# A helical binder on a HEAT repeat surface

## The site and its starting contacts

The target is a HEAT repeat domain-containing protein from Methanomicrobiales, and the binder is a 64-residue helical minibinder. The site poses a mixed chemical problem. The target's Phe54, Leu60, Leu67, Ala70 and Ala74 offer nonpolar surface, but Arg62 and Arg71 bring positive charge, while Thr63, Ser66 and Tyr69 can form hydrogen bonds. A binder has to cover the greasy parts without leaving the polar and charged groups poorly matched.

Target sequence: MSLTEVYQMKDAGDVTGLLTALDNRDEYVRRAAVVALSGFPGQQVSEVLERLQFDDPVALVRTAASLAYARVTASLHQKEGR

Starting binder sequence: SEKALEKEFDRLIEEAKDSERKLMRVLRLLTRNRKKLSPEVFLDLTKKIVKARIEYHKRQAAAQ

The predicted pose of the binder on its target:
């Protein structure tokens, strides 16, 4: 799986494909998938990112997951409307 | 109060900035307490931890 395929999945809104990319052996593919997932707030995405911020072997990916998780959390909160 | 909790996390981050292990412990604690914080404060504190990790790795690379 390539970075081009991650960008295609992002543009298509293919959340399942992006979640699958989180298992890629290439840390840059995993990071790109994490960044893309921050644009698709939802419970499943939130739960996966919460774990990944601690579980990925590469600091680059863990850091991206922390930022993505916080952004998804903020987006879910804004949908409640006040 | 949210302001008291935010201030406590600011202190914890400063105390942890010299250790990646401590920074990860603070991140885990912050995540466990996320519902006690507004999403904006949670994001801001997360950014501070990420910044501290980046600065830690820069210092480690410069020392090598």
């Amino acid at each position: 799986m390539s970075l081009t395929e991650v960008y295609q999945m992002k543009d298509a809104g293919d959340v399942t494909g992006l979640l699958t990319a989180l298992d890629n052996r290439d840390e840059y593919v995993r990071r790109a998938a994490v960044v893309a997932l921050s644009g698709f707030p939802g419970q499943q995405v939130s739960e996966v990112l919460e774990r990944l911020q601690f579980d990925d072997p590469v600091a680059l990916v863990r850091t991206a997951a922390s930022l993505a998780y916080a952004r998804v959390t903020a987006s879910l909160h804004q949908k409640e409307g006040r | 109060s949210e302001k008291a909790l935010e201030k406590e996390f600011d202190r914890l981050i400063e105390e942890a900035k010299d250790s990646e292990r401590k920074l990860m412990r603070v991140l885990r604690l912050l995540t466990r307490n996320r519902k006690k914080l507004s999403p904006e404060v949670f994001l801001d504190l997360t950014k501070k931890i990420v910044k501290a990790r980046i600065e830690y790795h820069k210092r480690q690379a410069a020392a090598q």

In the starting model, helix 2 of the binder lies near the target's Phe54 and Tyr69, and helix 3 runs along Thr63, Leu67, Ala70 and Ala74. The structures and binding outcomes described here are all computed, not measured. Each step is compared with the baseline, meaning the best design so far.

## Helix 2 and the edge near Tyr69 and His77

The first step combines three mutations: glycine in place of Val26, glutamate in place of Thr31 and leucine in place of Arg53. Val26 has no steady target contact. Thr31 rests against the target's Glu50 and Tyr69. Arg53 hydrogen-bonds to the target's Thr63 but sits close to Arg62, a like charge. Computed binding goes down, and the baseline stays. The model settles on no reliable placement, so new contacts cannot be read. Glutamate near the target's Glu50 may add repulsion, but the three effects cannot be separated.

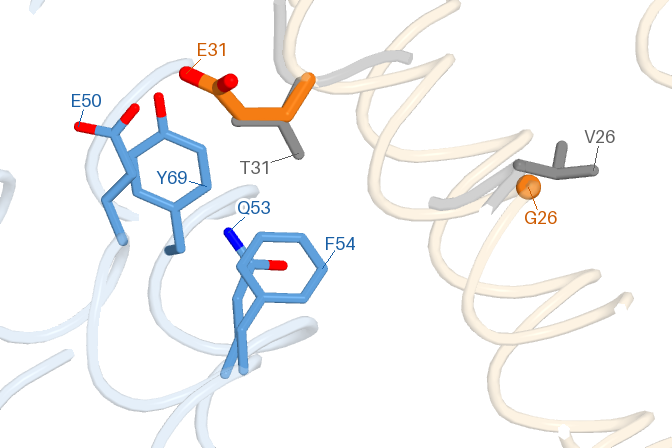
Close-up of glutamate in place of Thr31 and glycine in place of Val26, with the old side chains gray, the new ones orange and the target's Glu50, Gln53, Phe54 and Tyr69 blue. Throughout, dashed lines are the polar contacts of just the one model drawn; the text counts only contacts that most of the models share.

The next step puts leucine in place of Pro39, a helix 3 residue that lies against the target's Ala74 and His77. The mutant is predicted to bind worse and is not kept. Its placement is uncertain too. Since leucine is also nonpolar, loss of greasy character does not explain the result; the loss of proline's rigidity may matter, though the contacts do not show it.

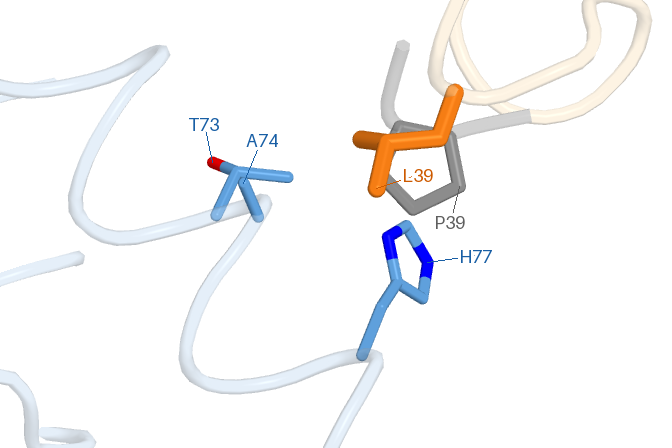
Close-up of leucine in place of Pro39, with the target's Thr73, Ala74 and His77.

Next comes tyrosine in place of Arg34. On helix 2, Arg34 hydrogen-bonds to the target's Tyr69 and lies along its ring. Predicted affinity is about unchanged, so the baseline stays as it was. Tyr34 turns to the target's Thr73 and His77, the backbone of the binder's Leu37 gains a hydrogen bond to His77, and Pro39 reaches the target's Gln78. These new contacts probably offset the lost ones at Tyr69.

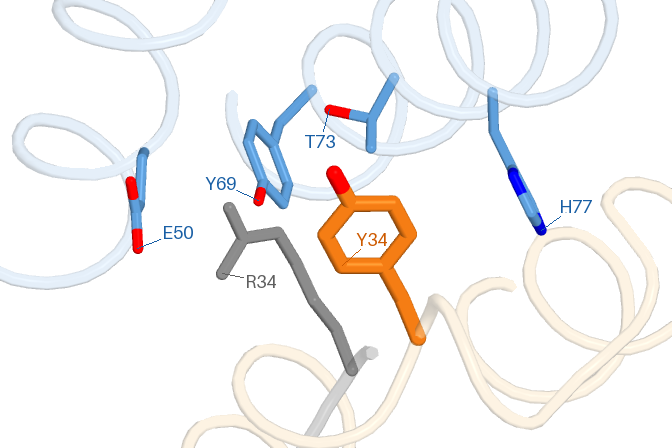
Close-up of tyrosine in place of Arg34, with the target's Glu50, Tyr69, Thr73 and His77.

## Between Phe54 and Leu67

This step places glutamate at position 28 of helix 2, where Arg28 lies against the target's Phe54. By the score the mutant is inferior, and Arg28 remains. No dependable pose emerges. A likely reason is that glutamate is shorter than arginine and offers less hydrocarbon to cover an aromatic ring.

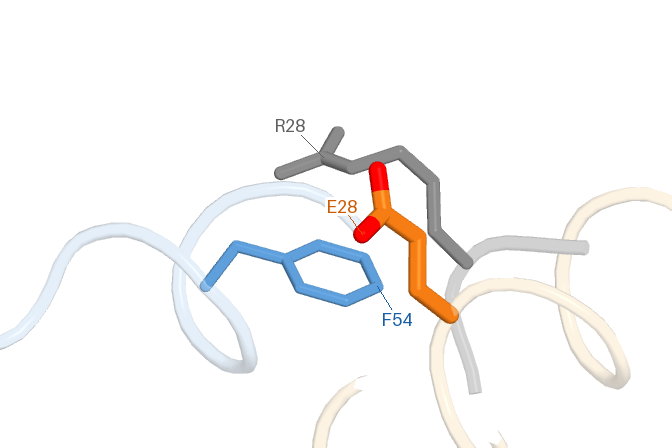
Close-up of glutamate in place of Arg28, with the target's Phe54.

On helix 3, asparagine now replaces Val50, whose side chain sits against the target's Thr63 and Leu67. Predicted affinity falls, and valine stays in the baseline. The model is again too unsure to show what Asn50 touches. Asparagine's polar amide is probably a poor partner for the nonpolar side chain of Leu67.

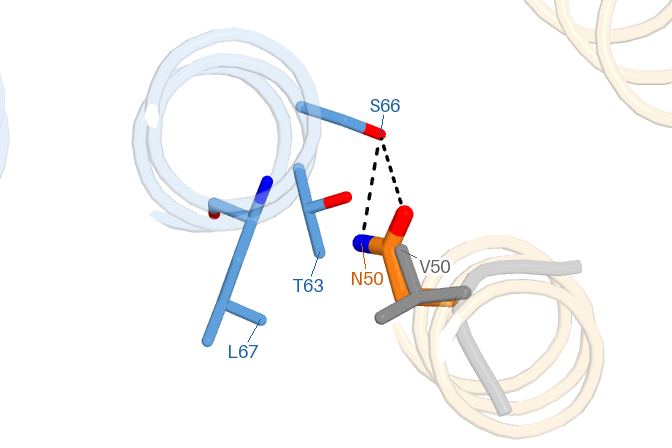
Close-up of asparagine in place of Val50, with the target's Thr63, Ser66 and Leu67.

Back on helix 2, the mutation is arginine in place of Leu27, another residue that covers the target's Phe54. The change is predicted to weaken binding, so it is dropped. With no trustworthy pose, the inference rests on chemistry alone: a charged group is costly to bury where a nonpolar side chain had met an aromatic one.

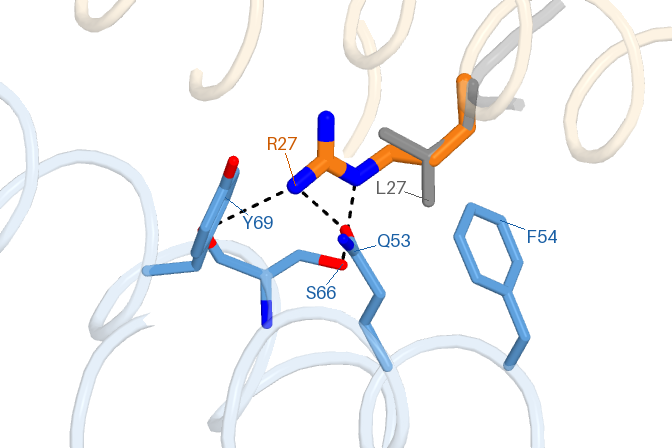
Close-up of arginine in place of Leu27, with the target's Gln53, Phe54, Ser66 and Tyr69.

Arginine in place of Lys47 follows. Lys47, on helix 3, only grazes the target's Leu67. Computed binding shows no real change, and lysine is retained. Arg47 comes close to the target's Arg71, a like charge. The positive charge is the same before and after, which may be why so little changes.

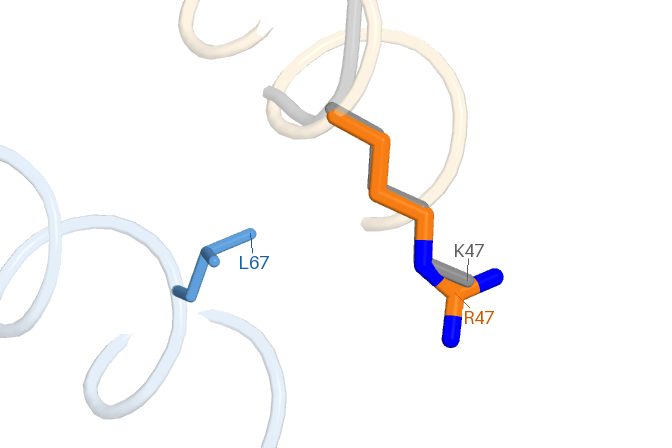
Close-up of arginine in place of Lys47, with the target's Leu67.

Position 27 returns, this time with methionine in place of Leu27, which still rests on the target's Phe54. Computed binding goes up, and methionine joins the baseline. Met27 keeps the contact with Phe54 and adds one with the target's Ser66. Its longer, flexible side chain stays nonpolar while reaching further, a plausible source of the gain.

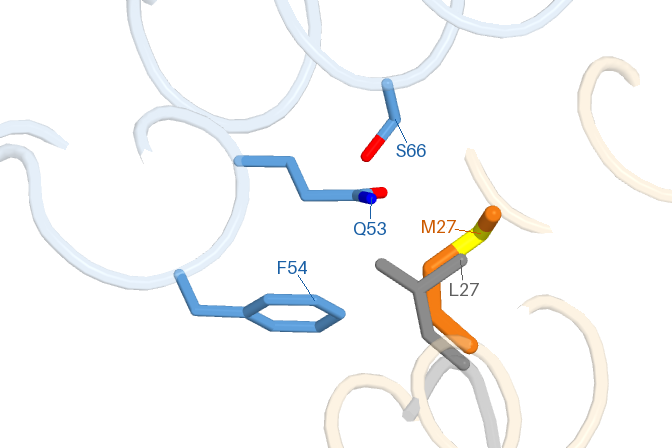
Close-up of methionine in place of Leu27, with the target's Gln53, Phe54 and Ser66.

## Helix 3 along Leu60, Thr63 and Leu67

Three mutations arrive together: glutamate in place of Ala4, lysine in place of Arg32 and isoleucine in place of His57. Ala4 and Arg32 have no steady target contact, and His57 just reaches the target's Ala59. The combination is predicted to bind better, and all three mutations are carried forward. Glu4 and Lys32 still make no steady contact, whereas Ile57 now covers the target's Leu60. That nonpolar match may help, but the step does not isolate it from the other two changes.

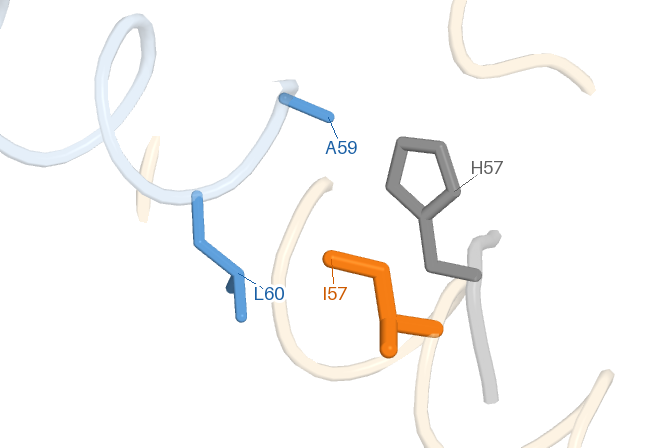
Close-up of isoleucine in place of His57, with the target's Ala59 and Leu60.

One turn earlier on helix 3, alanine replaces Ile54, which makes only a slender contact with the target's Thr63. Predicted affinity decreases, and isoleucine stays. Ala54 has no steady contact with the target. Lost nonpolar bulk is the likely cause, although so slight a contact does not fully account for the result.

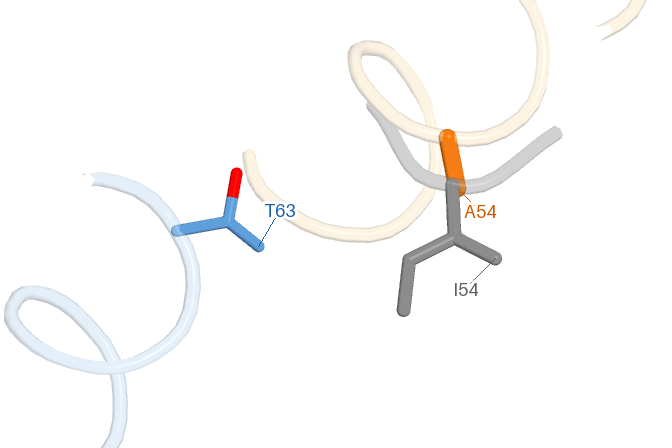
Close-up of alanine in place of Ile54, with the target's Thr63.

The next mutation is glycine in place of Arg53. In the current baseline Arg53 hydrogen-bonds to the target's Thr63 and lies against it, still close to the like charge of Arg62. The outcome is a near tie, and the baseline does not change. Gly53 touches nothing steadily. Losing the hydrogen bond and removing the charge clash may roughly cancel.

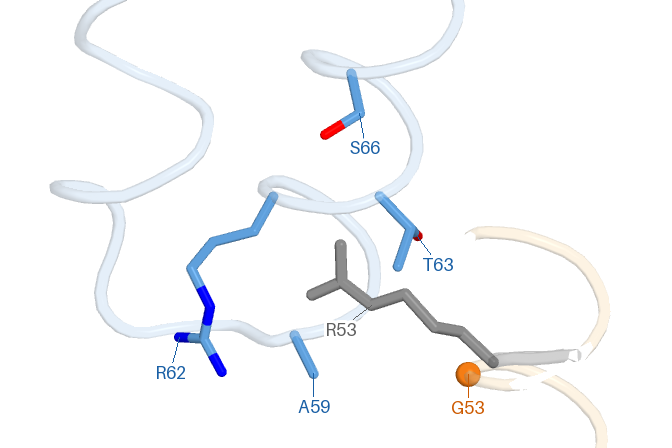
Close-up of glycine in place of Arg53, with the target's Ala59, Arg62, Thr63 and Ser66.

At position 50 the mutation is now alanine in place of Val50, which rests on the target's Thr63 in this baseline. Predicted affinity rises, and alanine is carried forward. Ala50 contacts the target's Leu67, as does the binder's Thr46, while Lys47 comes near the like charge of the target's Arg71. A smaller side chain that remains nonpolar may let the neighboring residues settle better around Leu67.

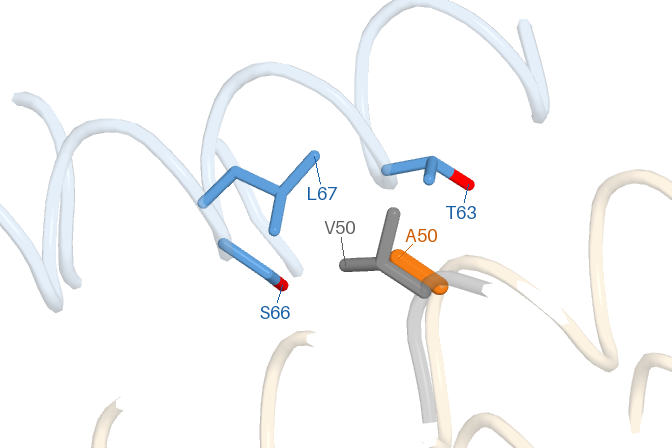
Close-up of alanine in place of Val50, with the target's Thr63, Ser66 and Leu67.

## Tyr69 and the charged rim

This step makes three mutations: alanine in place of Met24, asparagine in place of Arg34 and alanine in place of Phe42. Met24 lies against the target's Phe54 and Arg62. Arg34 hydrogen-bonds to Tyr69 and also contacts Thr73, and Phe42 covers Tyr69 and Ala70. Computed binding drops by a large margin, and none of the three is kept. Ala24 and Asn34 retain only faint contacts, and Ala42 has no steady one. Met27 also loses the target's Gln53, while Leu43 gains Arg71. The shared loss of side-chain bulk is the probable cause, but no single mutation can be blamed.

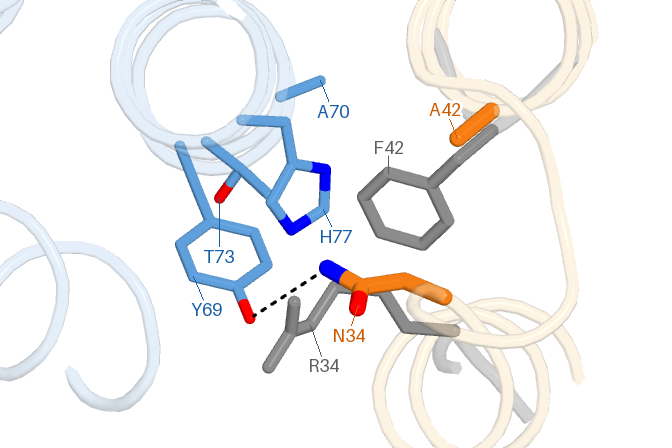
Close-up of asparagine in place of Arg34 and alanine in place of Phe42, with the target's Tyr69, Ala70, Thr73 and His77.

Next, isoleucine takes the place of Glu20, the helix 2 residue that forms a salt bridge with the target's Arg62. The mutant is predicted to be a weaker binder, and glutamate stays. Ile20 makes no steady contact, and although Arg53 gains a hydrogen bond to the target's Ser66, that does not make up the difference. The lost charge pairing is the likely reason.

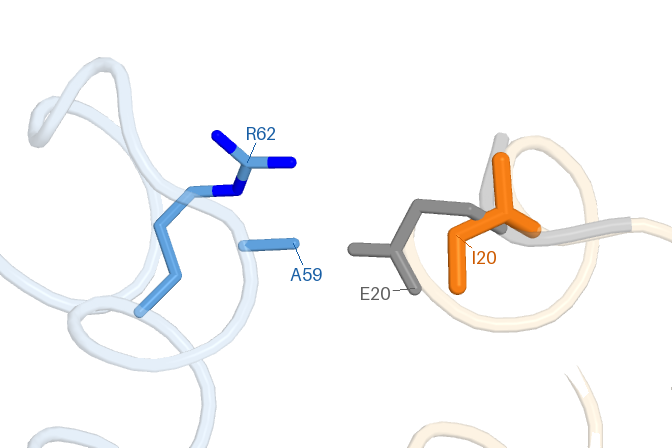
Close-up of isoleucine in place of Glu20, with the target's Ala59 and Arg62.

Glutamate in place of Lys47 reverses the charge at a position that sits near the target's Arg71. Again the prediction is for worse binding, and lysine remains. Glu47 rests against the target's Leu67, and no salt bridge with Arg71 appears in the model. An acidic group beside a nonpolar one is a poor match, but the contacts do not clearly explain the loss.

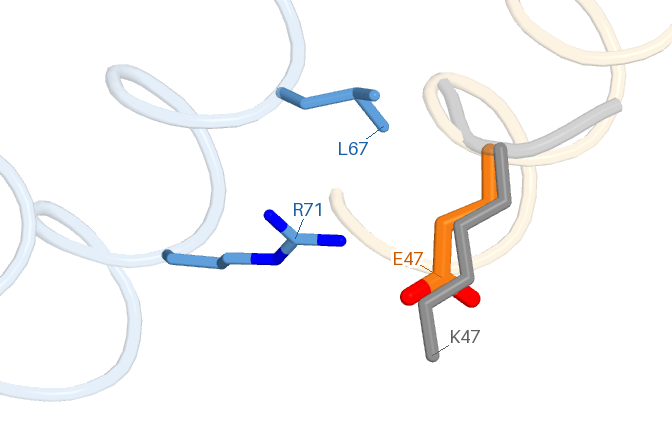
Close-up of glutamate in place of Lys47, with the target's Leu67 and Arg71.

Glutamine then replaces Arg53, which still pairs a hydrogen bond to the target's Thr63 with an unfavorable position near Arg62. The glutamine version is superior in computed binding and becomes the baseline. Gln53 keeps the hydrogen bond to Thr63 and no longer places a positive charge by Arg62. Keeping the polar contact without the repulsion plausibly explains the gain, and it fits the near tie with glycine, which loses both.

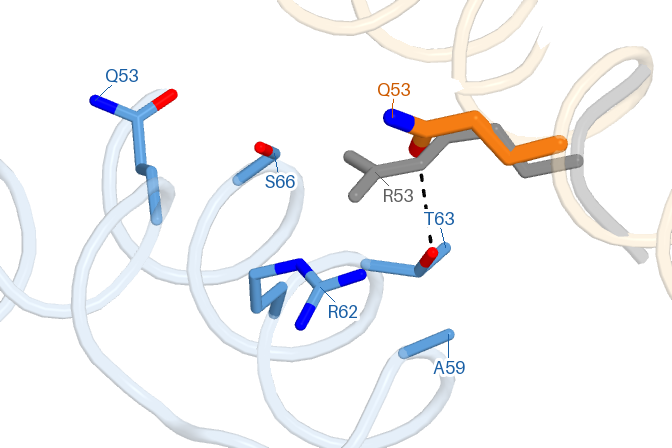
Close-up of glutamine in place of Arg53, with the target's Gln53, Ala59, Arg62, Thr63 and Ser66.

## The complete interface

The overall best is this last baseline, which carries Glu4, Met27, Lys32, Ala50, Gln53 and Ile57. It is predicted to bind far better than the starting design, and its modelled interface is confident.

Final binder sequence: SEKELEKEFDRLIEEAKDSERKLMRVMRLLTKNRKKLSPEVFLDLTKKIAKAQIEYIKRQAAAQ

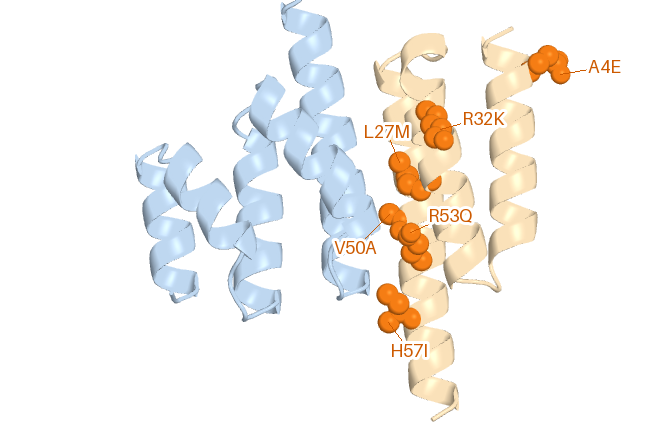
The whole final complex, with the target pale blue, the binder pale orange and the side chains that differ from the start shown as orange spheres.

## What this target wants from a binder

The predictions favor a nonpolar side chain at position 27 against the target's Phe54, with methionine ahead of leucine and arginine a poor choice. Beside it, arginine at 28 is preferred to glutamate. Position 50, facing Leu67, favors a small nonpolar residue: alanine does better than valine, and asparagine does worse. Isoleucine suits position 54. It may also suit 57, near Leu60, though it was tested there only alongside other mutations.

Charge needs matching residue by residue. Glutamate at 20 should be kept for its salt bridge with the target's Arg62, while position 53 favors a neutral polar side chain that can hydrogen-bond to Thr63. At 47, lysine and arginine are predicted to be equivalent and glutamate worse, even with Arg71 nearby, so adding an opposite charge is no guarantee of a gain.

Around Tyr69, arginine and tyrosine at 34 come out about equal. Large side chains at 24, 34 and 42 seem worth keeping, although their joint replacement does not show which matters most. Proline at 39 is favored over leucine. What to avoid is polar or charged groups against Phe54 and Leu67, positive charge crowding Arg62, and trimming several large contact residues at once.